A glutamate on an exposed helix, flanked by aromatic and aliphatic side chains, marks this site on the Complex 1 LYR protein domain-containing protein from Agaricomycetes. The binder is a nanobody. All structures and outcomes here come from computation, not experiment.

Target, possibly one domain of the protein: MASQPTRLRVLALYKELHRLGRDYDPSYNFHGKLRRMFEKNKDLTDEAEIEKAIKFGEYIKNETLALYSLRKYRHLRRMYPPNTKPDS

Starting nanobody: QVQLQESGGGLVQPGGSLRLSCAASGSLFSLNSMGWYRQTPGNQRELVATIYGEDLALYADSLKGRFTISRENAENTVYLQMNSLKPEDTAIYYCKYAEFDSSGEPLEYWGQGTQVTVSS

The predicted pose of the binder on its target:
């Protein structure tokens, strides 16, 4: 059985991903698919397998955030085109 | 470890379609993601679409609606259906497989890439 600190980590990650899904695409069933994924892993008891599942969720979070950052950058470039070459 | 075999690239006219496939083989983990990135010369690889586990997908914003990623049951193969292709879709398309070891680090594997060229 997963420890209480581990269960709290999983809940916190789920809530964070659920919040991020609000900004993804209203027509895509992000929240339903997210719920299904977490339900498949809810009964894990092996600490190594639980840690892998948490890292998988964190990977999804980080990739979602990167997508949102690129979305914001492209919007700002369209609204405020640079007069000089950007760094990088 | 994990080996990826991509196929389906080629030359296509604007407005046309292609279907890319990527088969993963080797010692595969049940918790993984598979996806597609693309790269033009002088630029970083950019996300096209990734599917996490069985059916949670993220798409690049500019591609949504034209491209669909899918994954076959009981197989470790992902597909990218690309419709209404435009010249700006010309790139090398790379398959990526990601899984996680016990230390929590992602183990990422990349295919060799398949060229997609959209030109009249």
């Amino acid at each position: 059985m997963a420890s209480q600190p581990t269960r709290l980590r999983v809940l916190a990650l789920y809530k964070e991903l659920h919040r991020l899904g609000r900004d993804y695409d209203p027509s895509y069933n992000f929240h339903g698919k997210l719920r299904r994924m977490f339900e498949k892993n809810k009964d894990l008891t092996d600490e190594a397998e639980i840690e892998k599942a948490i890292k998988f969720g964190e990977y999804i979070k980080n990739e979602t955030l990167a997508l949102y950052s690129l979305r914001k950058y492209r919007h700002l470039r369209r609204m405020y085109p640079p007069n000089t070459k950007p760094d990088s | 470890q994990v080996q990826l075999q991509e196929s389906g690239g080629g030359l296509v006219q604007p407005g046309g379609s292609l279907r890319l496939s990527c088969a993963a083989s080797g010692s595969l983990f049940s918790l993984n993601s598979m996806g597609w990135y693309r790269q033009t010369p002088g630029n970083q690889r950019e996300l096209v679409a990734t599917i996490y586990g069985e059916d949670l997908a993220l798409y690049a914003d500019s591609l949504k609606g034209r491209f669909t990623i899918s994954r076959e049951n009981a197989e470790n193969t992902v597909y990218l259906q690309m419709n209404s292709l435009k010249p700006e879709d010309t790139a090398i398309y790379y398959c990526k497989y990601a899984e996680f070891d016990s230390s929590g680090e992602p183990l990422e594997y990349w295919g060799q890439g398949t060229q997609v060229t959209v030109s009249s």

Numbering runs sequentially along each chain, not by an antibody scheme. That glutamate is target E63, initially met by binder Y37, Y52 and K96. Mutations are always in the binder, each trial starting from the running best.

## Trial 1: Y59L

For the Y59L variant, the predicted strength of binding grows. Either residue at this CDR2 position makes a backbone hydrogen bond to target Y24, so the direct contact doesn't explain the gain. Elsewhere, binder E46 picks up target L70. The mutation is kept.

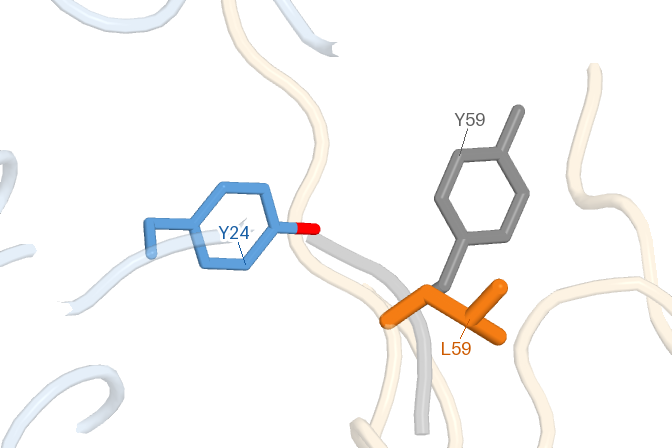
Y59L beside target Y24, with the old side chain gray, the new one orange and the target blue. Dashes in these pictures mark polar contacts in a single prediction; the discussion ignores those that don't recur across predictions.

## Trial 2: L31Y+L59Y+F100Y

Here L31Y+L59Y+F100Y lowers predicted binding. In CDR1, Y31 adds a hydrogen bond to target N41, while in CDR3, Y100 loses contact with target K55. Undoing the previous mutation may contribute, though the three effects can't be separated.

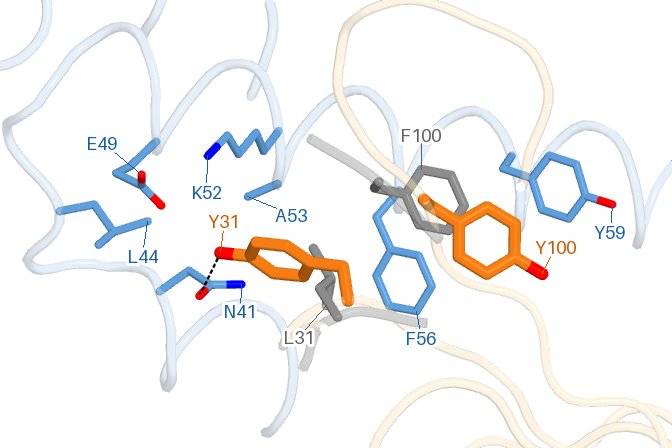
L31Y and F100Y with target N41, K52, F56 and Y59.

## Trial 3: G53S+A57E+S103G

Modelling G53S+A57E+S103G against the target places it above the running best. In CDR2, E57 keeps the backbone hydrogen bond to target Y28 and now also rests against that residue, a plausible source of the gain. Binder S53 only grazes target F56, and G103 in CDR3 has no lasting partner. Binder T50 also gains a hydrogen bond to target E63. All three carry forward.

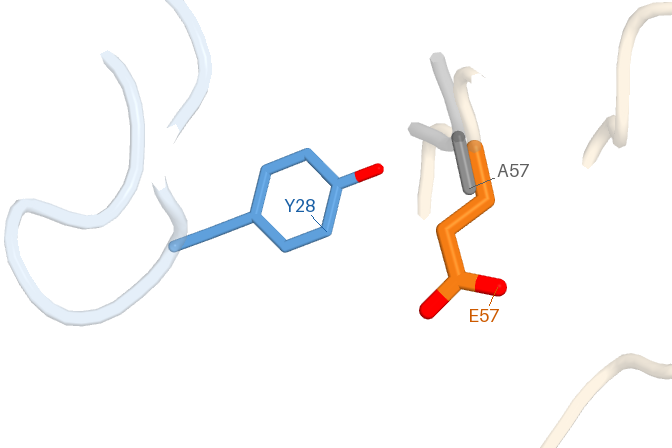
A57E beside target Y28.

## Trial 4: S53R+D55P+E105D

The S53R+D55P+E105D form is predicted to grip the target less tightly. Proline removes the CDR2 salt bridge to target K33, a likely cost, although the backbone hydrogen bond survives. Binder R53 finds no steady partner, and D105 merely brushes target K55, as the glutamate did.

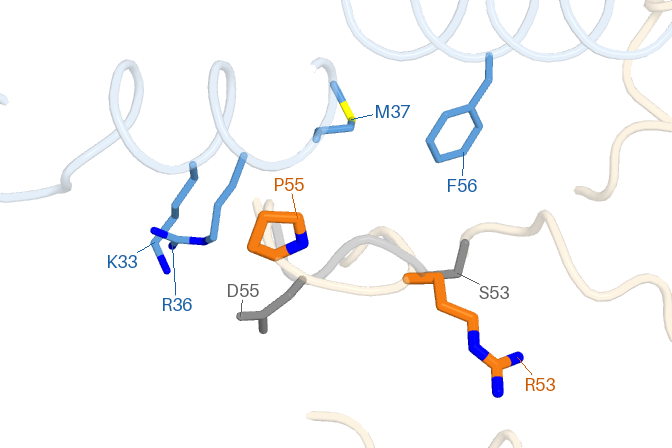
D55P and S53R with target K33, R36, M37 and F56.

## Trial 5: L31Y+S33R+P106D

For L31Y+S33R+P106D, computed binding deteriorates sharply relative to the running best. No reliable complex emerges, so the new contacts are unknown. Binder S33 and P106 both lie by target Y59 beforehand, and charged replacements may suit that ring poorly.

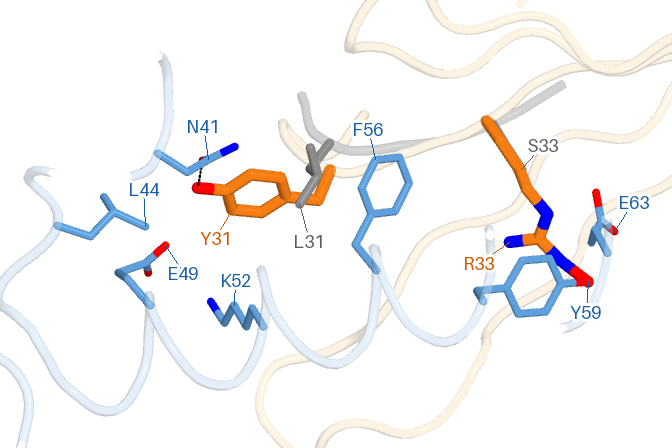
L31Y and S33R with target K52, F56, Y59 and E63.

## Trial 6: Y52I

With Y52I, the binder is expected to bind much less tightly. Isoleucine at this CDR2 position still touches target F56 and I60, but cannot reproduce the tyrosine's hydrogen bond to target E63. Binder T50 loses its bond to that glutamate too. Covering a carboxylate while removing its donors is costly, which probably explains the drop.

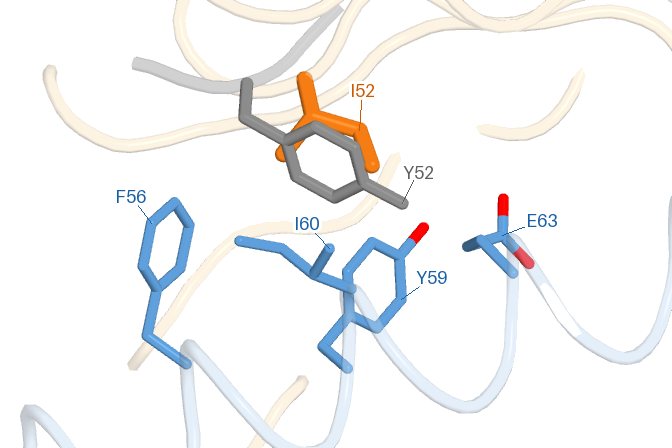
Y52I among target F56, Y59, I60 and E63.

## Trial 7: E57A+L59Y+G103S

For the E57A+L59Y+G103S variant, predicted binding strength shrinks greatly. These reversions preserve the backbone bonds to target Y24 and Y28, but alanine gives up the packing against Y28. Only G53S remains of the accepted mutations, so it apparently cannot deliver the earlier gains alone.

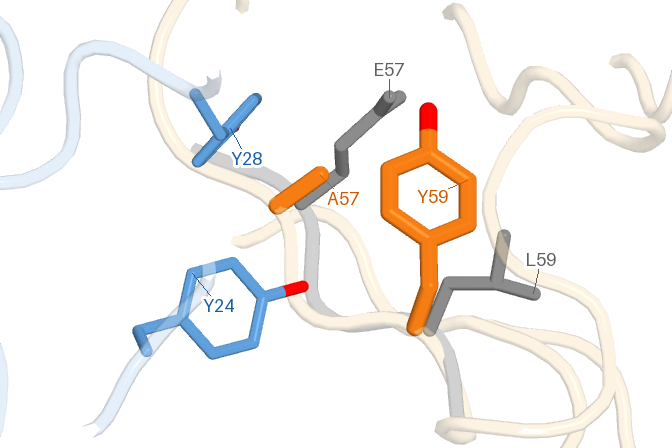
E57A and L59Y with target Y24 and Y28.

## Trial 8: L31G+N32T+E54D

Here L31G+N32T+E54D lowers modelled binding. Glycine abandons the leucine's contacts with target K52 and F56. Binder D54 retains the salt bridge to target K40 but no longer reaches F56, which binder T32 only skims. Leaving that ring less covered is a likely penalty.

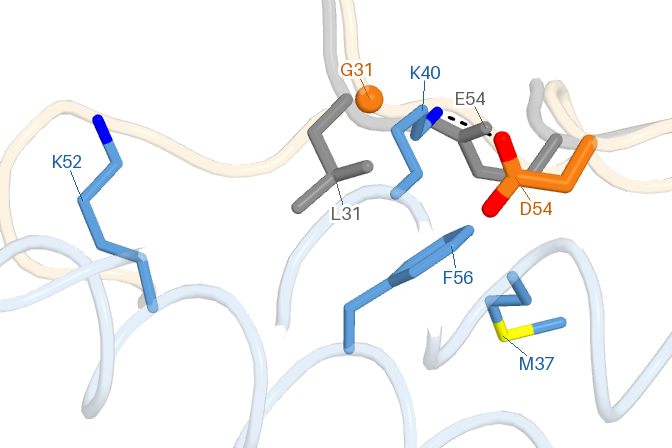
E54D and L31G with target M37, K40, K52 and F56.

## Trial 9: L31I+Y52N+E57Y

The prediction for L31I+Y52N+E57Y places it far below the running best. The binder has no trustworthy placement from which to read contacts. Losing binder Y52 is a suspect, given trial 6, but the other two mutations also alter interface residues.

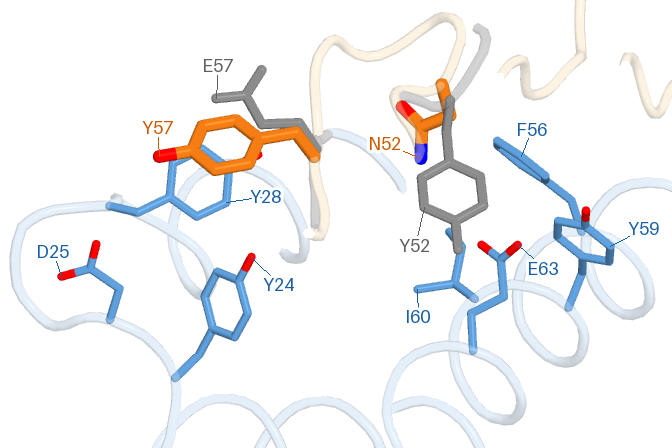
Y52N and E57Y with target Y24, Y28, F56 and E63.

## Trial 10: Y52L+S53A+E57Q

The Y52L+S53A+E57Q form is predicted to hold the target less tightly. Leucine lies against target E63 without hydrogen bonding, and glutamine loses the packing on target Y28. Binder A53 gains contact with target F56, perhaps cushioning the loss.

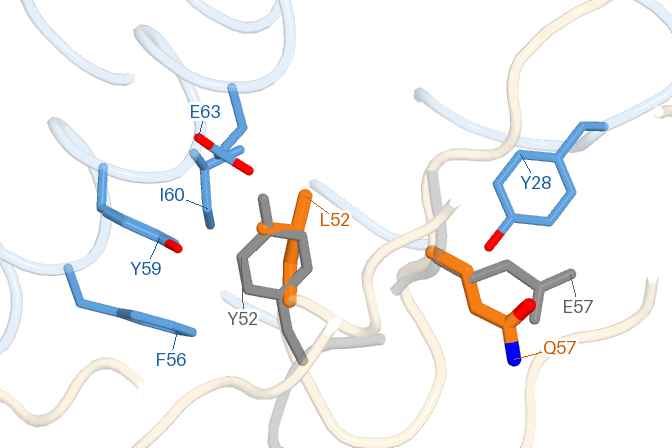
Y52L and E57Q with target Y28, Y59, I60 and E63.

## Trial 11: L28I+S33A+E99Q

For L28I+S33A+E99Q, computed binding improves on the running best. In CDR1, A33 settles against target Y59, which serine hardly reached, and a methyl group plausibly suits that ring. Binder positions 28 and 99 make no steady contact before or after, though indirect effects remain possible. Binder K96 loses its salt bridge to target E63, yet the set carries forward.

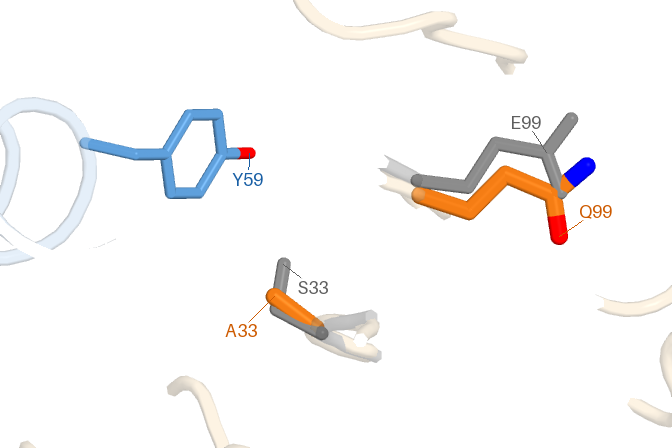
S33A and E99Q with target Y59.

## Trial 12: T50Q

With T50Q, the binder is expected to bind far less tightly. This CDR2 threonine both touches and hydrogen bonds to target E63, whereas glutamine scarcely engages it. Binder K96 regains its salt bridge without rescuing the design. Glutamine can donate hydrogen bonds too, so length and geometry seem to matter here.

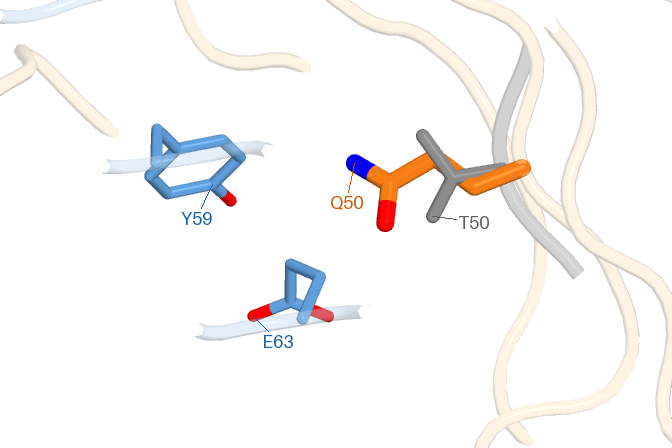
T50Q with target Y59 and E63.

## Trial 13: D55S+L58D+E108T

For the D55S+L58D+E108T variant, predicted binding strength falls steeply, and no dependable pose is found. In the running best, CDR2 L58 nestles among target Y24, E63, T64 and L67. Aspartate would replace that packing with a negative charge beside E63, while D55S would forfeit the salt bridge to target K33. Either could hurt.

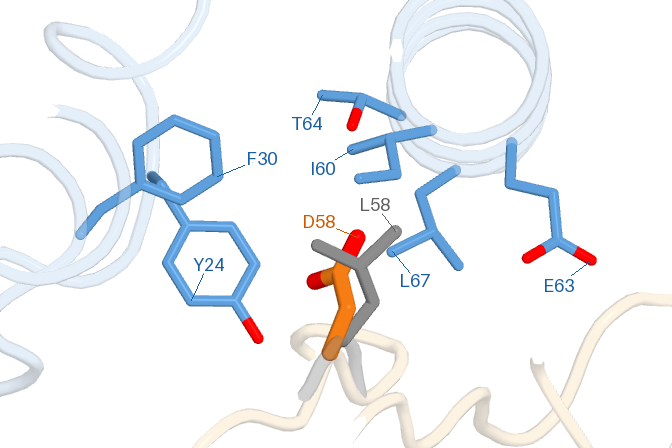
L58D, laid onto the earlier design's pose, with target Y24, E63, T64 and L67.

## Trial 14: Y52V+D101E+S102H

Here Y52V+D101E+S102H lowers predicted binding substantially. Valine keeps the contacts with target F56, Y59 and I60, but binder positions 50 and 52 both lose their hydrogen bonds to target E63. The two CDR3 mutations largely preserve their contacts, which points toward Y52V without isolating it.

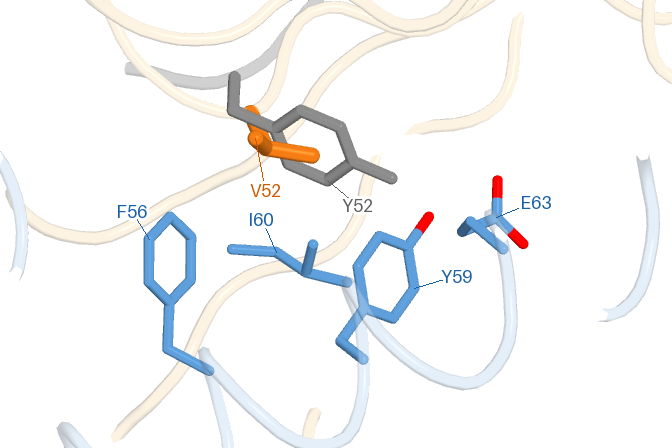
Y52V among target F56, Y59, I60 and E63.

## Trial 15: L59F+A98I+S102L

Modelling puts L59F+A98I+S102L far below the running best. In CDR3, leucine loses the serine's hydrogen bond to target E49 and its contact with target A48. Binder I98 still touches target Y59, but binder A33 no longer does, possibly through crowding. Binder F59 keeps the backbone bond to target Y24.

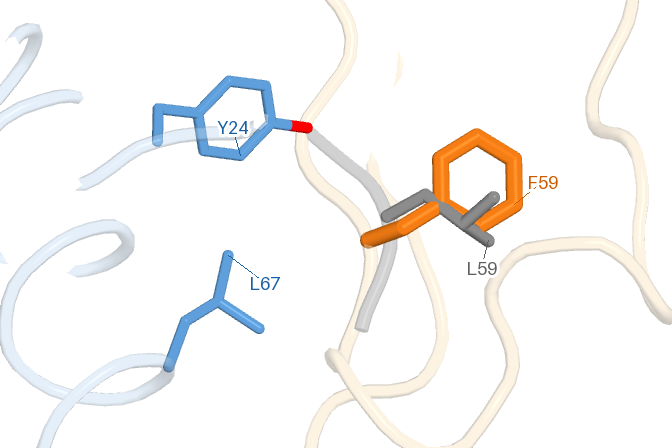
L59F with target Y24 and L67.

## Trial 16: Y52V+G104Y+E108N

The Y52V+G104Y+E108N form is predicted to grip much less tightly. Both CDR3 positions stay marginal to the interface. Target E63 again loses its hydrogen bonds from binder positions 50 and 52, the likeliest cause, and binder D55 loses its salt bridge to target K33.

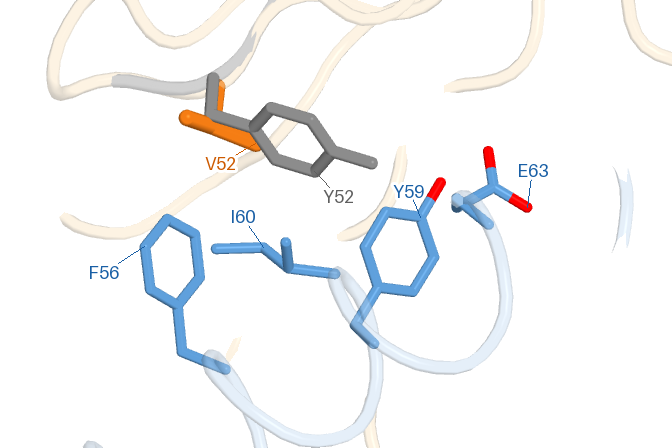
Y52V with target F56, Y59, I60 and E63.

## Trial 17: K96V

For K96V, computed binding deteriorates relative to the running best. The CDR3 lysine hydrogen bonds to target Y59, which valine hardly reaches. Binder E108 takes up a bond to that tyrosine, apparently an insufficient substitute.

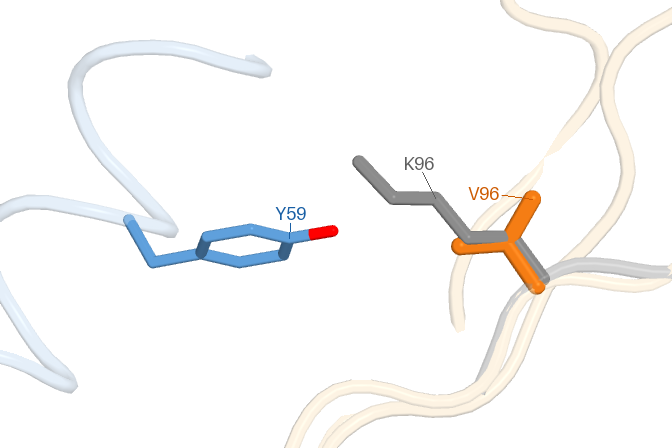
K96V beside target Y59.

## What the target wants

The overall best comes from trial 11 and carries L28I+S33A+G53S+A57E+Y59L+E99Q+S103G. It is predicted to bind far better than the start, with moderate confidence in the modelled interface.

Final nanobody: QVQLQESGGGLVQPGGSLRLSCAASGSIFSLNAMGWYRQTPGNQRELVATIYSEDLELLADSLKGRFTISRENAENTVYLQMNSLKPEDTAIYYCKYAQFDSGGEPLEYWGQGTQVTVSS

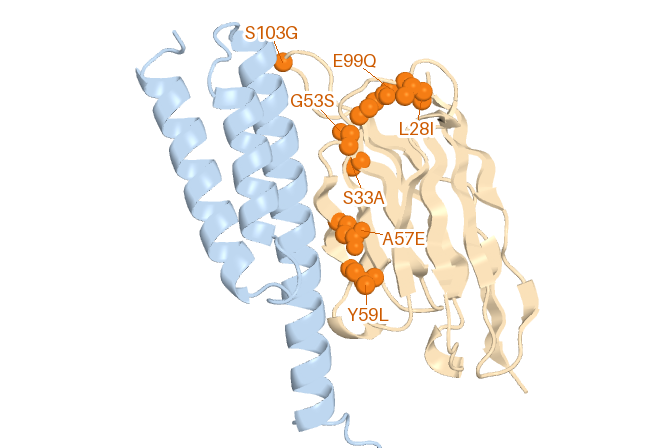
The final complex, with the target pale blue, the binder pale orange and side chains that differ from the start as orange spheres.

The predictions favor an interface built on CDR2, with hydroxyl donors at binder T50 and Y52 joining framework Y37 around target E63. Single mutations support T50, Y52 and K96, as well as leucine over tyrosine at binder position 59.

The remaining preferences rest on contacts and combined mutations. Binder L31, L56, L58 and F100 supply hydrophobic cover, small A33 and A98 fit against target Y59, and binder E57 leans on target Y28. Acidic binder E54 and D55 pair with target K40 and K33, while binder S102 bonds to target E49.

The predictions argue against aliphatic replacements for binder Y52, glutamine at 50 and valine at 96. More tentatively, they disfavor charge at binder positions 33 and 58, and stripping cover from target F56.